Binding across an exposed β-sheet poses a chemical problem: nonpolar side chains lie among charged and polar ones, and a partner has to cover the former while replacing the water it strips from the latter. The site here was such a group of strands and adjoining loops on an adhesin from Oxalicibacterium, and the binder was a 75-residue minibinder. All structures and binding effects described here were computed, not measured in a laboratory.

Target sequence: MFKYLMAIPASLALLATMPAQASDITVICNVQQTTDGKPQASFKRRYEIDLEPRYFKTSVDTGKGFLGEQEGFPQDINASRIVFVDDGEIMQYYDRSNGEYFYQDVSANIEATGTCTEKTAAPKPDAVKPLPARE

Starting binder: QSESYRFFMRNYEEVLEELKEEVLEEVSDEKKRKLIEKLFDKFKKEKGDNEYTIIKLLFALDAILDEEDETKKKQ

In the starting model, the binder's N-terminal loop ran along the target strand carrying Gln70 and Glu71. Its first helix met the target loop at Leu67 and Gly68, and its third helix reached from target Arg45 to Lys64. Each trial was built on the template, meaning the best design so far, and compared with it.

Trial 1 made E51S+Y52R, and the predicted interaction with the target suffered badly. In the third helix, binder Glu51 had formed a salt bridge with target Arg45 and touched Tyr103, while binder Tyr52 had rested against target Gln40 and Ile110. The variant could not be placed reliably. Removing an acid and adding a cation near Arg45 was a plausible cause, though the edits were not separated.

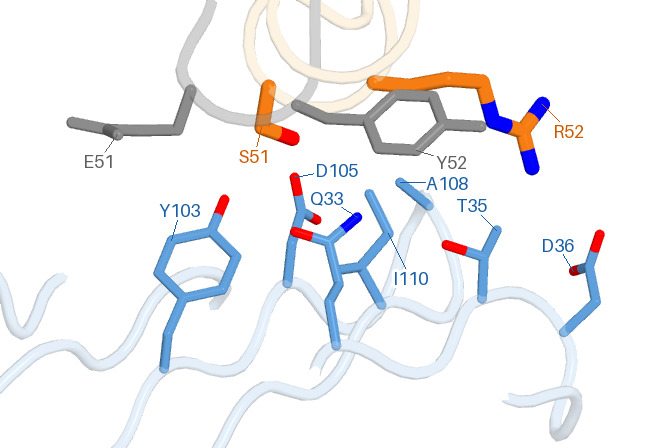
E51S+Y52R laid onto the earlier pose near target Gln33, Tyr103 and Ile110, with old side chains gray, new ones orange and target residues blue. Only one of the repeated predictions is pictured each time, with dashes for its possible hydrogen bonds; only those that persist from model to model count as bonds in the text.

In trial 2, introducing D49T+F59K produced a large loss in predicted binding. Binder Asp49, in a loop, had no lasting contact, whereas Phe59 in the third helix had covered target Ala41 and Thr62. No dependable pose emerged, perhaps because a charged, flexible lysine was a poor substitute for a ring on that small patch.

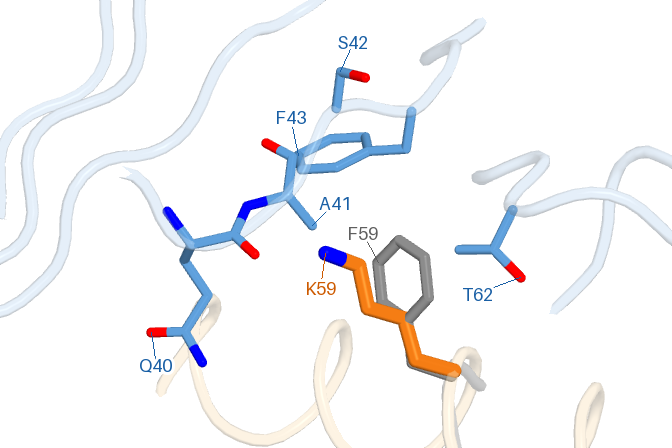
F59K laid onto the earlier pose, beside target Ala41, Phe43 and Thr62.

For trial 3, F7L+L58S, the computed call was much weaker binding. Binder Phe7 in the N-terminal loop had only grazed target Glu71 and Val85, but Leu58 in the third helix had nestled against target Val60, Thr62 and Leu67. The variant's position was uncertain. A small, polar serine probably left that largely nonpolar surface uncovered.

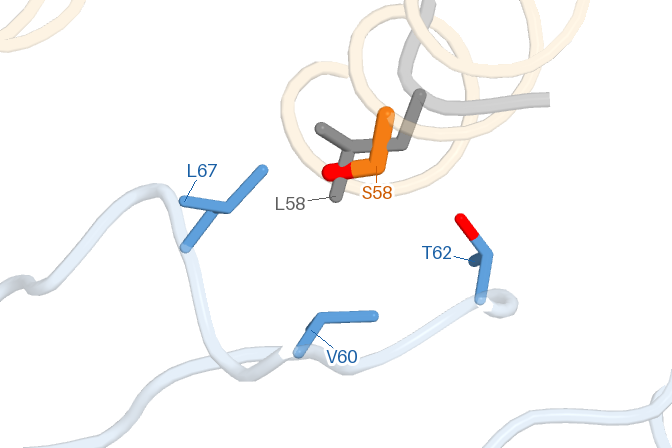
L58S with target Val60, Thr62 and Leu67.

Predicted binding after Y5V+F8E, trial 4, was worse than the template's. Binder position 5 held no steady contact before or after. The ring of binder Phe8 had lain on target Phe56, Gln70 and Glu71, and glutamate kept none of this. The pose moved, and binder Met9, Val15 and Asp62 also lost contacts, suggesting that the ring had helped seat the binder.

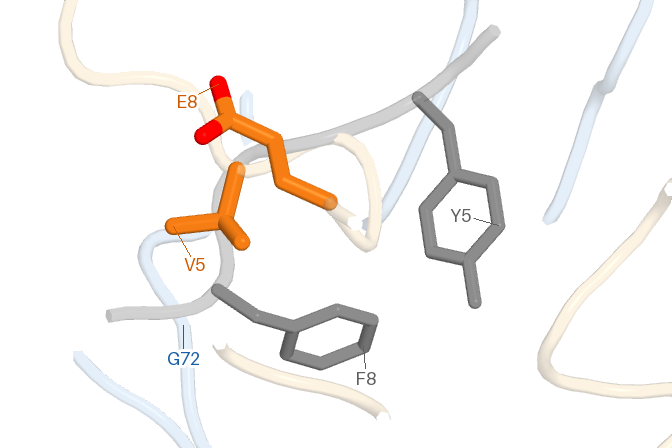
Y5V+F8E near target Gly72, with the old binder laid onto the new pose.

The F7Y+I54S variant of trial 5 was predicted to bind worse. Binder Phe7 lost its light touch on target Glu71 and Val85, and Ile54 in the third helix lost its own on target Gln70. The binder shifted, parting its Met9, Val15 and Leu58 from target Phe73, Gln70 and Thr62, respectively. Even marginal residues may have steadied their neighbours.

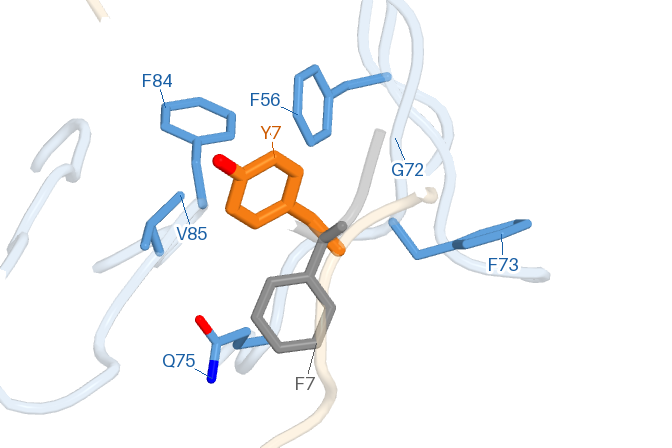
F7Y with target Phe56, Phe73 and Val85.

In trial 6, R10K+F59V was strongly detrimental to modelled binding. Binder Arg10 in the N-terminal loop had made a salt bridge with target Glu71 and a hydrogen bond to the Glu69 backbone. No reliable pose remained. Lysine preserved the charge, so suspicion fell on valine, nonpolar but perhaps too short to cover target Ala41 and Thr62 as Phe59 had.

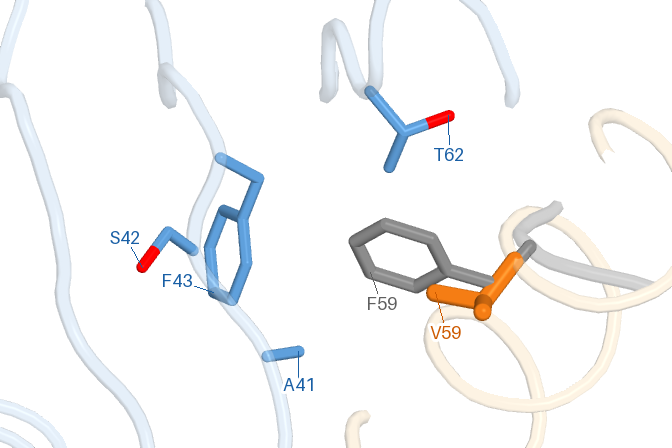
F59V with target Ala41, Phe43 and Thr62.

With F7E+L65F in trial 7, the predicted interaction suffered. Binder Glu7 found no steady partner, and Phe65 in the third helix only brushed target Lys64, against which leucine had packed. Binder Phe8 and Met9 also lost touch with target Glu71 and Phe73, respectively. An acid near Glu71 may have unsettled the loop.

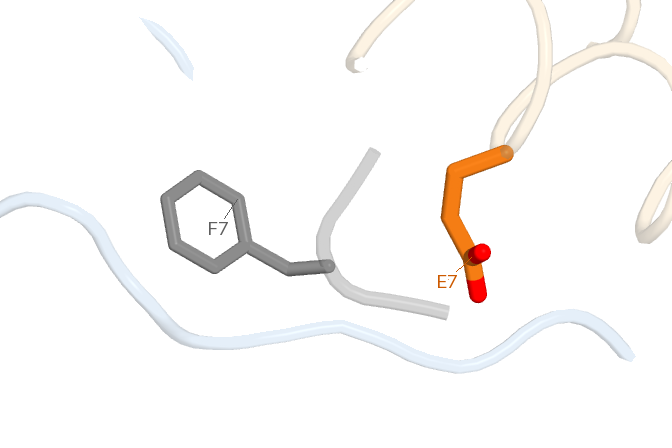
F7E with the old binder laid onto the new pose and no target residue close enough to draw.

Introduced in trial 8, R10K+Y52N produced a gain in predicted binding, and the variant became the template. Binder Lys10 kept the salt bridge to target Glu71 but not the bond to the Glu69 backbone. Binder Asn52 gave up target Gln40, stayed against Ile110 and hydrogen-bonded to Gln33, while binder Phe8 slipped off target Glu71. A compact amide seemed to suit the polar strand surface, although neither edit was isolated. That Lys10 was tolerated here further implicated F59V in trial 6.

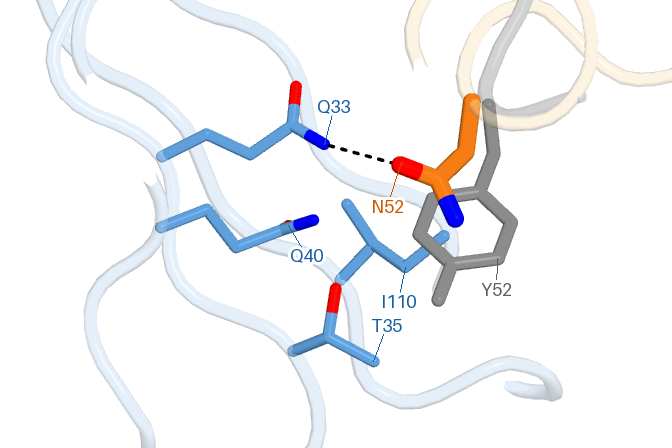
Y52N with target Gln33, Thr35, Gln40 and Ile110.

The computed call on F59T+L65E, trial 9, was sharply weakened binding. In the template, binder Phe59 had spanned target Ala41, Phe43 and Thr62, and binder Leu65 had leaned on target Lys64. Although glutamate could in principle pair with that lysine, the variant found no trustworthy placement. As with lysine and valine at position 59, loss of the ring was the likely cause.

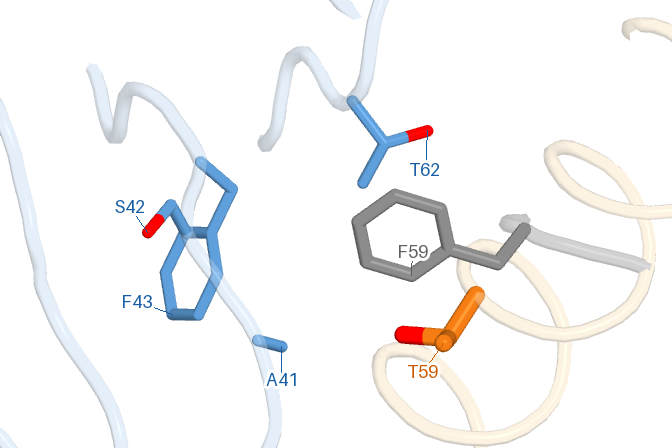
F59T with target Ala41, Phe43 and Thr62.

Predicted binding after F7R+D62N, trial 10, was better than the template's, and both edits were kept. Where binder Phe7 had skimmed target Phe73, arginine lay along Val85 and hydrogen-bonded to Gln92. In the third helix, binder Asn62 retained aspartate's hydrogen bond to target Thr62 and its contact with Lys64, and added a bond to the Thr62 backbone. Both new side chains could donate hydrogen bonds, which may have outweighed binder Glu51 losing target Tyr101 and Tyr103.

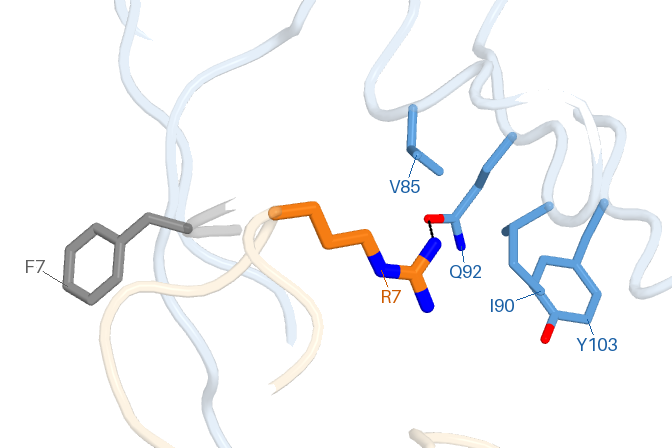
F7R with target Val85, Ile90, Gln92 and Tyr103, the old binder laid onto the new pose.

The M9L+N11S+L19I variant of trial 11 was predicted to bind better and was carried forward. Like methionine, binder Leu9 paired its backbone with that of target Glu71 and sat against Glu71 and Phe73. Binder position 11 stayed free of steady contacts, and Ile19 in the first helix kept target Gly68 but lost Leu67. These contacts did not explain the gain.

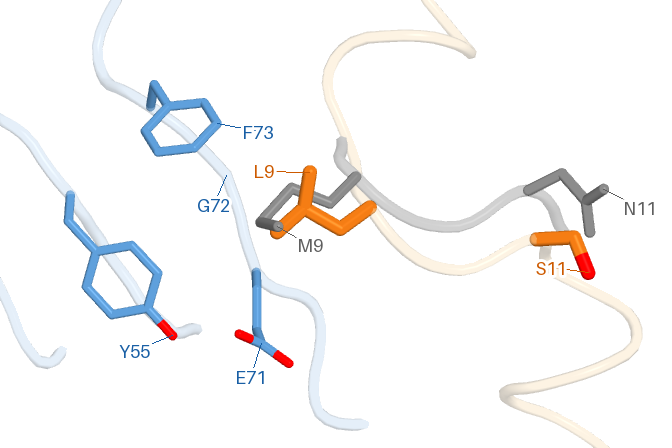
M9L+N11S with target Tyr55, Glu71, Gly72 and Phe73.

In trial 12, Y12M+V23I+L65K was highly detrimental to predicted binding. In the binder's first helix, position 12 still had no steady partner and position 23 still just reached target Leu67. Binder Lys65 lay against target Lys64 as leucine had, and binder Arg7 and Asp49 even gained hydrogen bonds to target Gln92 and Tyr103, respectively. Repulsion between the lysines was possible, but the contacts left so large a drop unexplained.

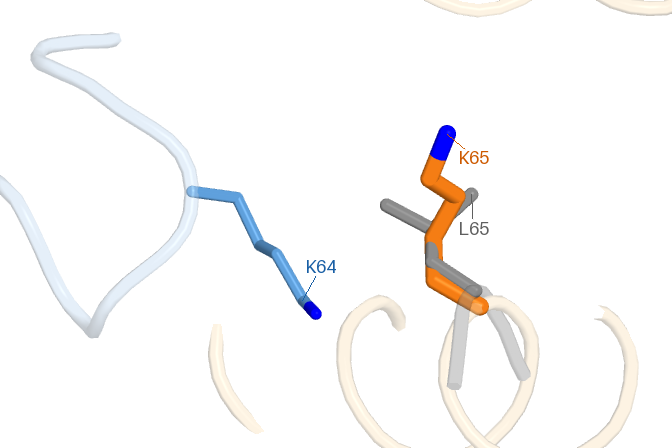
L65K beside target Lys64.

With E22K+D49A in trial 13, the modelled interaction benefited, and this variant became the template. Binder Lys22 in the first helix touched target Leu67 more lightly than glutamate had, and Ala49, like aspartate, made no lasting contact. Binder Lys10 gained a hydrogen bond to the backbone of target Glu69. A less negative binder may have suited the acidic stretch around Glu69 and Glu71.

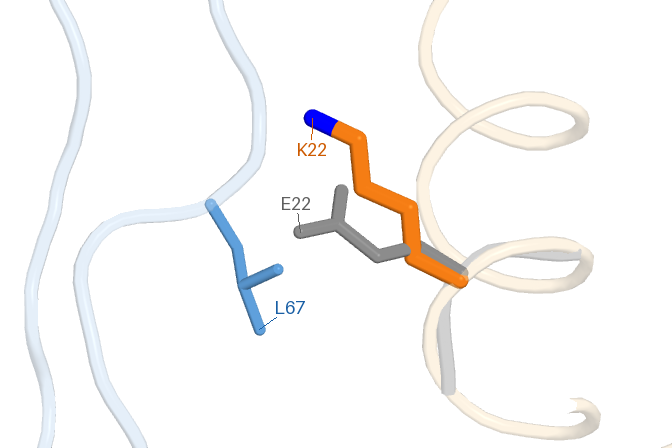
E22K beside target Leu67.

Introducing R7K+N62Q in trial 14 produced a loss in predicted binding. Binder Lys7 left target Val85 and Gln92 and merely grazed Gly72 and Gln75, whereas binder Gln62 kept asparagine's contacts. Binder Leu58 gained a backbone hydrogen bond to target Thr62, and binder Val15 lost target Gln70. Position 7 apparently needed the reach and bonding geometry of arginine as well as its charge.

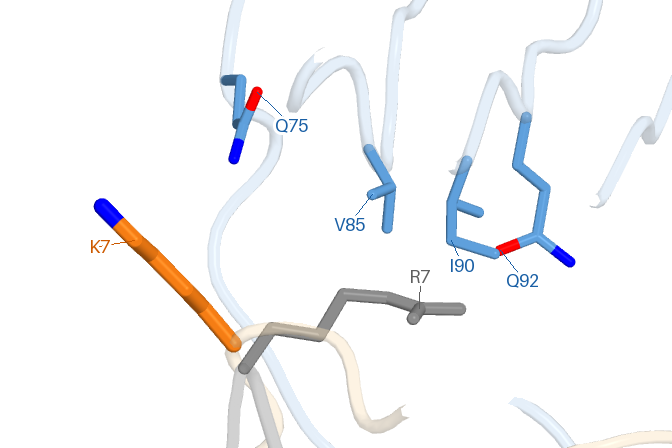
R7K with target Gln75, Val85, Ile90 and Gln92.

For trial 15, S4F+K38E, the computed call was essentially unchanged binding, so the template stayed. Binder Phe4 settled on target Ile90, which serine had scarcely reached, and position 38 in the second helix remained out of contact. New interactions, including a salt bridge from binder Arg7 to target Asp87, were perhaps offset by binder Val15 and Phe59 losing target Gln70 and Phe43, respectively.

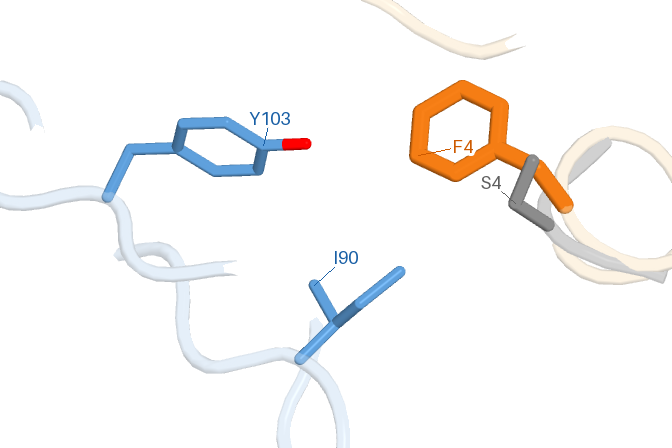
S4F with target Ile90 and Tyr103.

Predicted binding after F8K+E18Q, trial 16, was worse than the template's. Binder Lys8 lost the ring's hold on target Phe56 and Gln70, while position 18 in the first helix stayed in faint contact with target Glu69. Binder Arg7 moved from target Val85 to Tyr55 and Phe73, and binder Leu9 and Lys10 lost their bonds to the target backbone. With either charge now tried at position 8, the missing ring seemed the common factor.

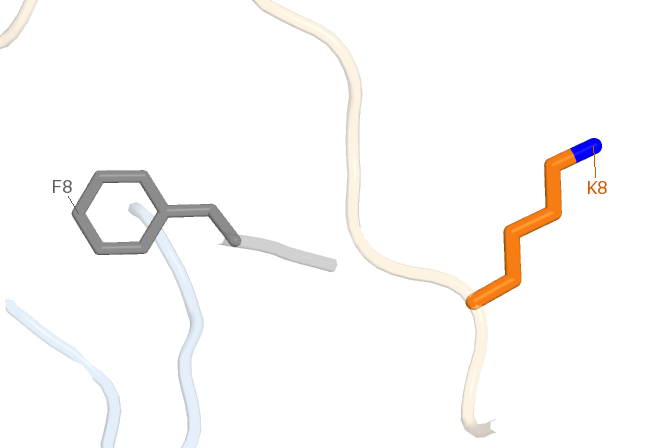
F8K with the old binder laid onto the new pose and no target residue close enough to draw.

The I19F+E51Y variant of trial 17 was predicted to bind far worse. Binder Ile19 had rested on target Gly68, and binder Glu51 had joined a salt bridge to target Arg45 with a hydrogen bond to Gln92. The variant could not be positioned with confidence. As in trial 1, the acid was gone, though a bulky ring might also have crowded Gly68.

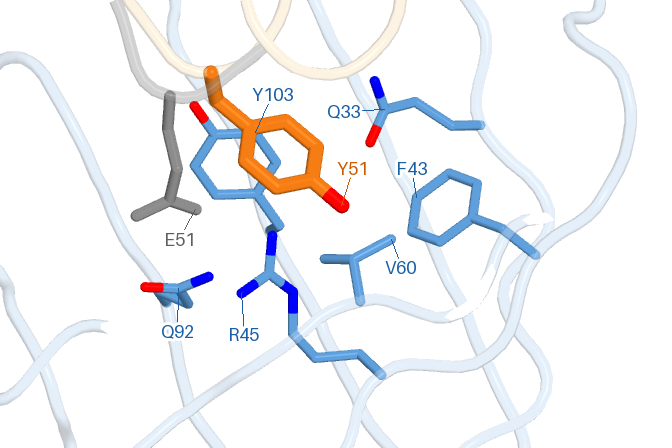
E51Y laid onto the earlier pose, among target Phe43, Arg45, Gln92 and Tyr103.

The best design was the template from trial 13, carrying F7R+M9L+R10K+N11S+L19I+E22K+D49A+Y52N+D62N. It was predicted to bind far better than the start, with a confidently modelled interface.

Final binder: QSESYRRFLKSYEEVLEEIKEKVLEEVSDEKKRKLIEKLFDKFKKEKGANENTIIKLLFALNAILDEEDETKKKQ

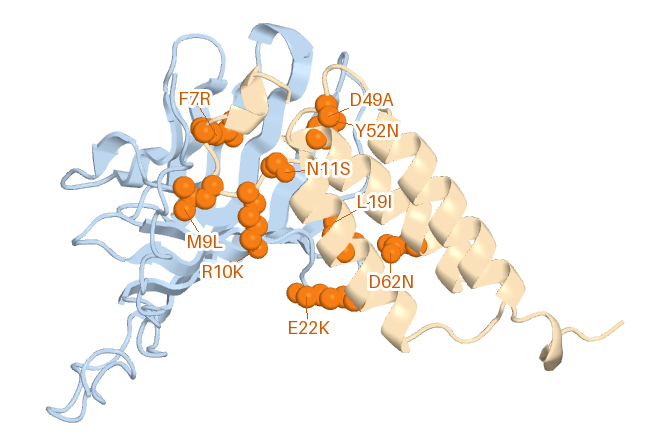
The final complex, with the target pale blue, the binder pale orange and side chains that differ from the start as orange spheres.

The predictions favored a nonpolar core on the third helix: binder Leu58 and Phe59, with the untested Ile55, covering target Ala41, Phe43, Val60, Thr62 and Leu67. Around it they favored an acid at binder position 51 for target Arg45, a small amide at 52 for target Gln33 and Thr35, and an amide at 62 for target Thr62. Binder Leu65 and the untested Asp66 met target Lys64. In the N-terminal loop, they favored arginine at 7 for target Val85 and Gln92, a ring at 8 for Phe56 and Gln70, a nonpolar residue at 9 whose backbone paired with Glu71, and a cation at 10 near Glu69 and Glu71.

The predictions disfavored variants that replaced binder Phe8 or Phe59 with small or charged residues, put serine at 58, removed the acid at 51, or exchanged Leu65. Because edits always came in groups, each of these preferences remained an inference.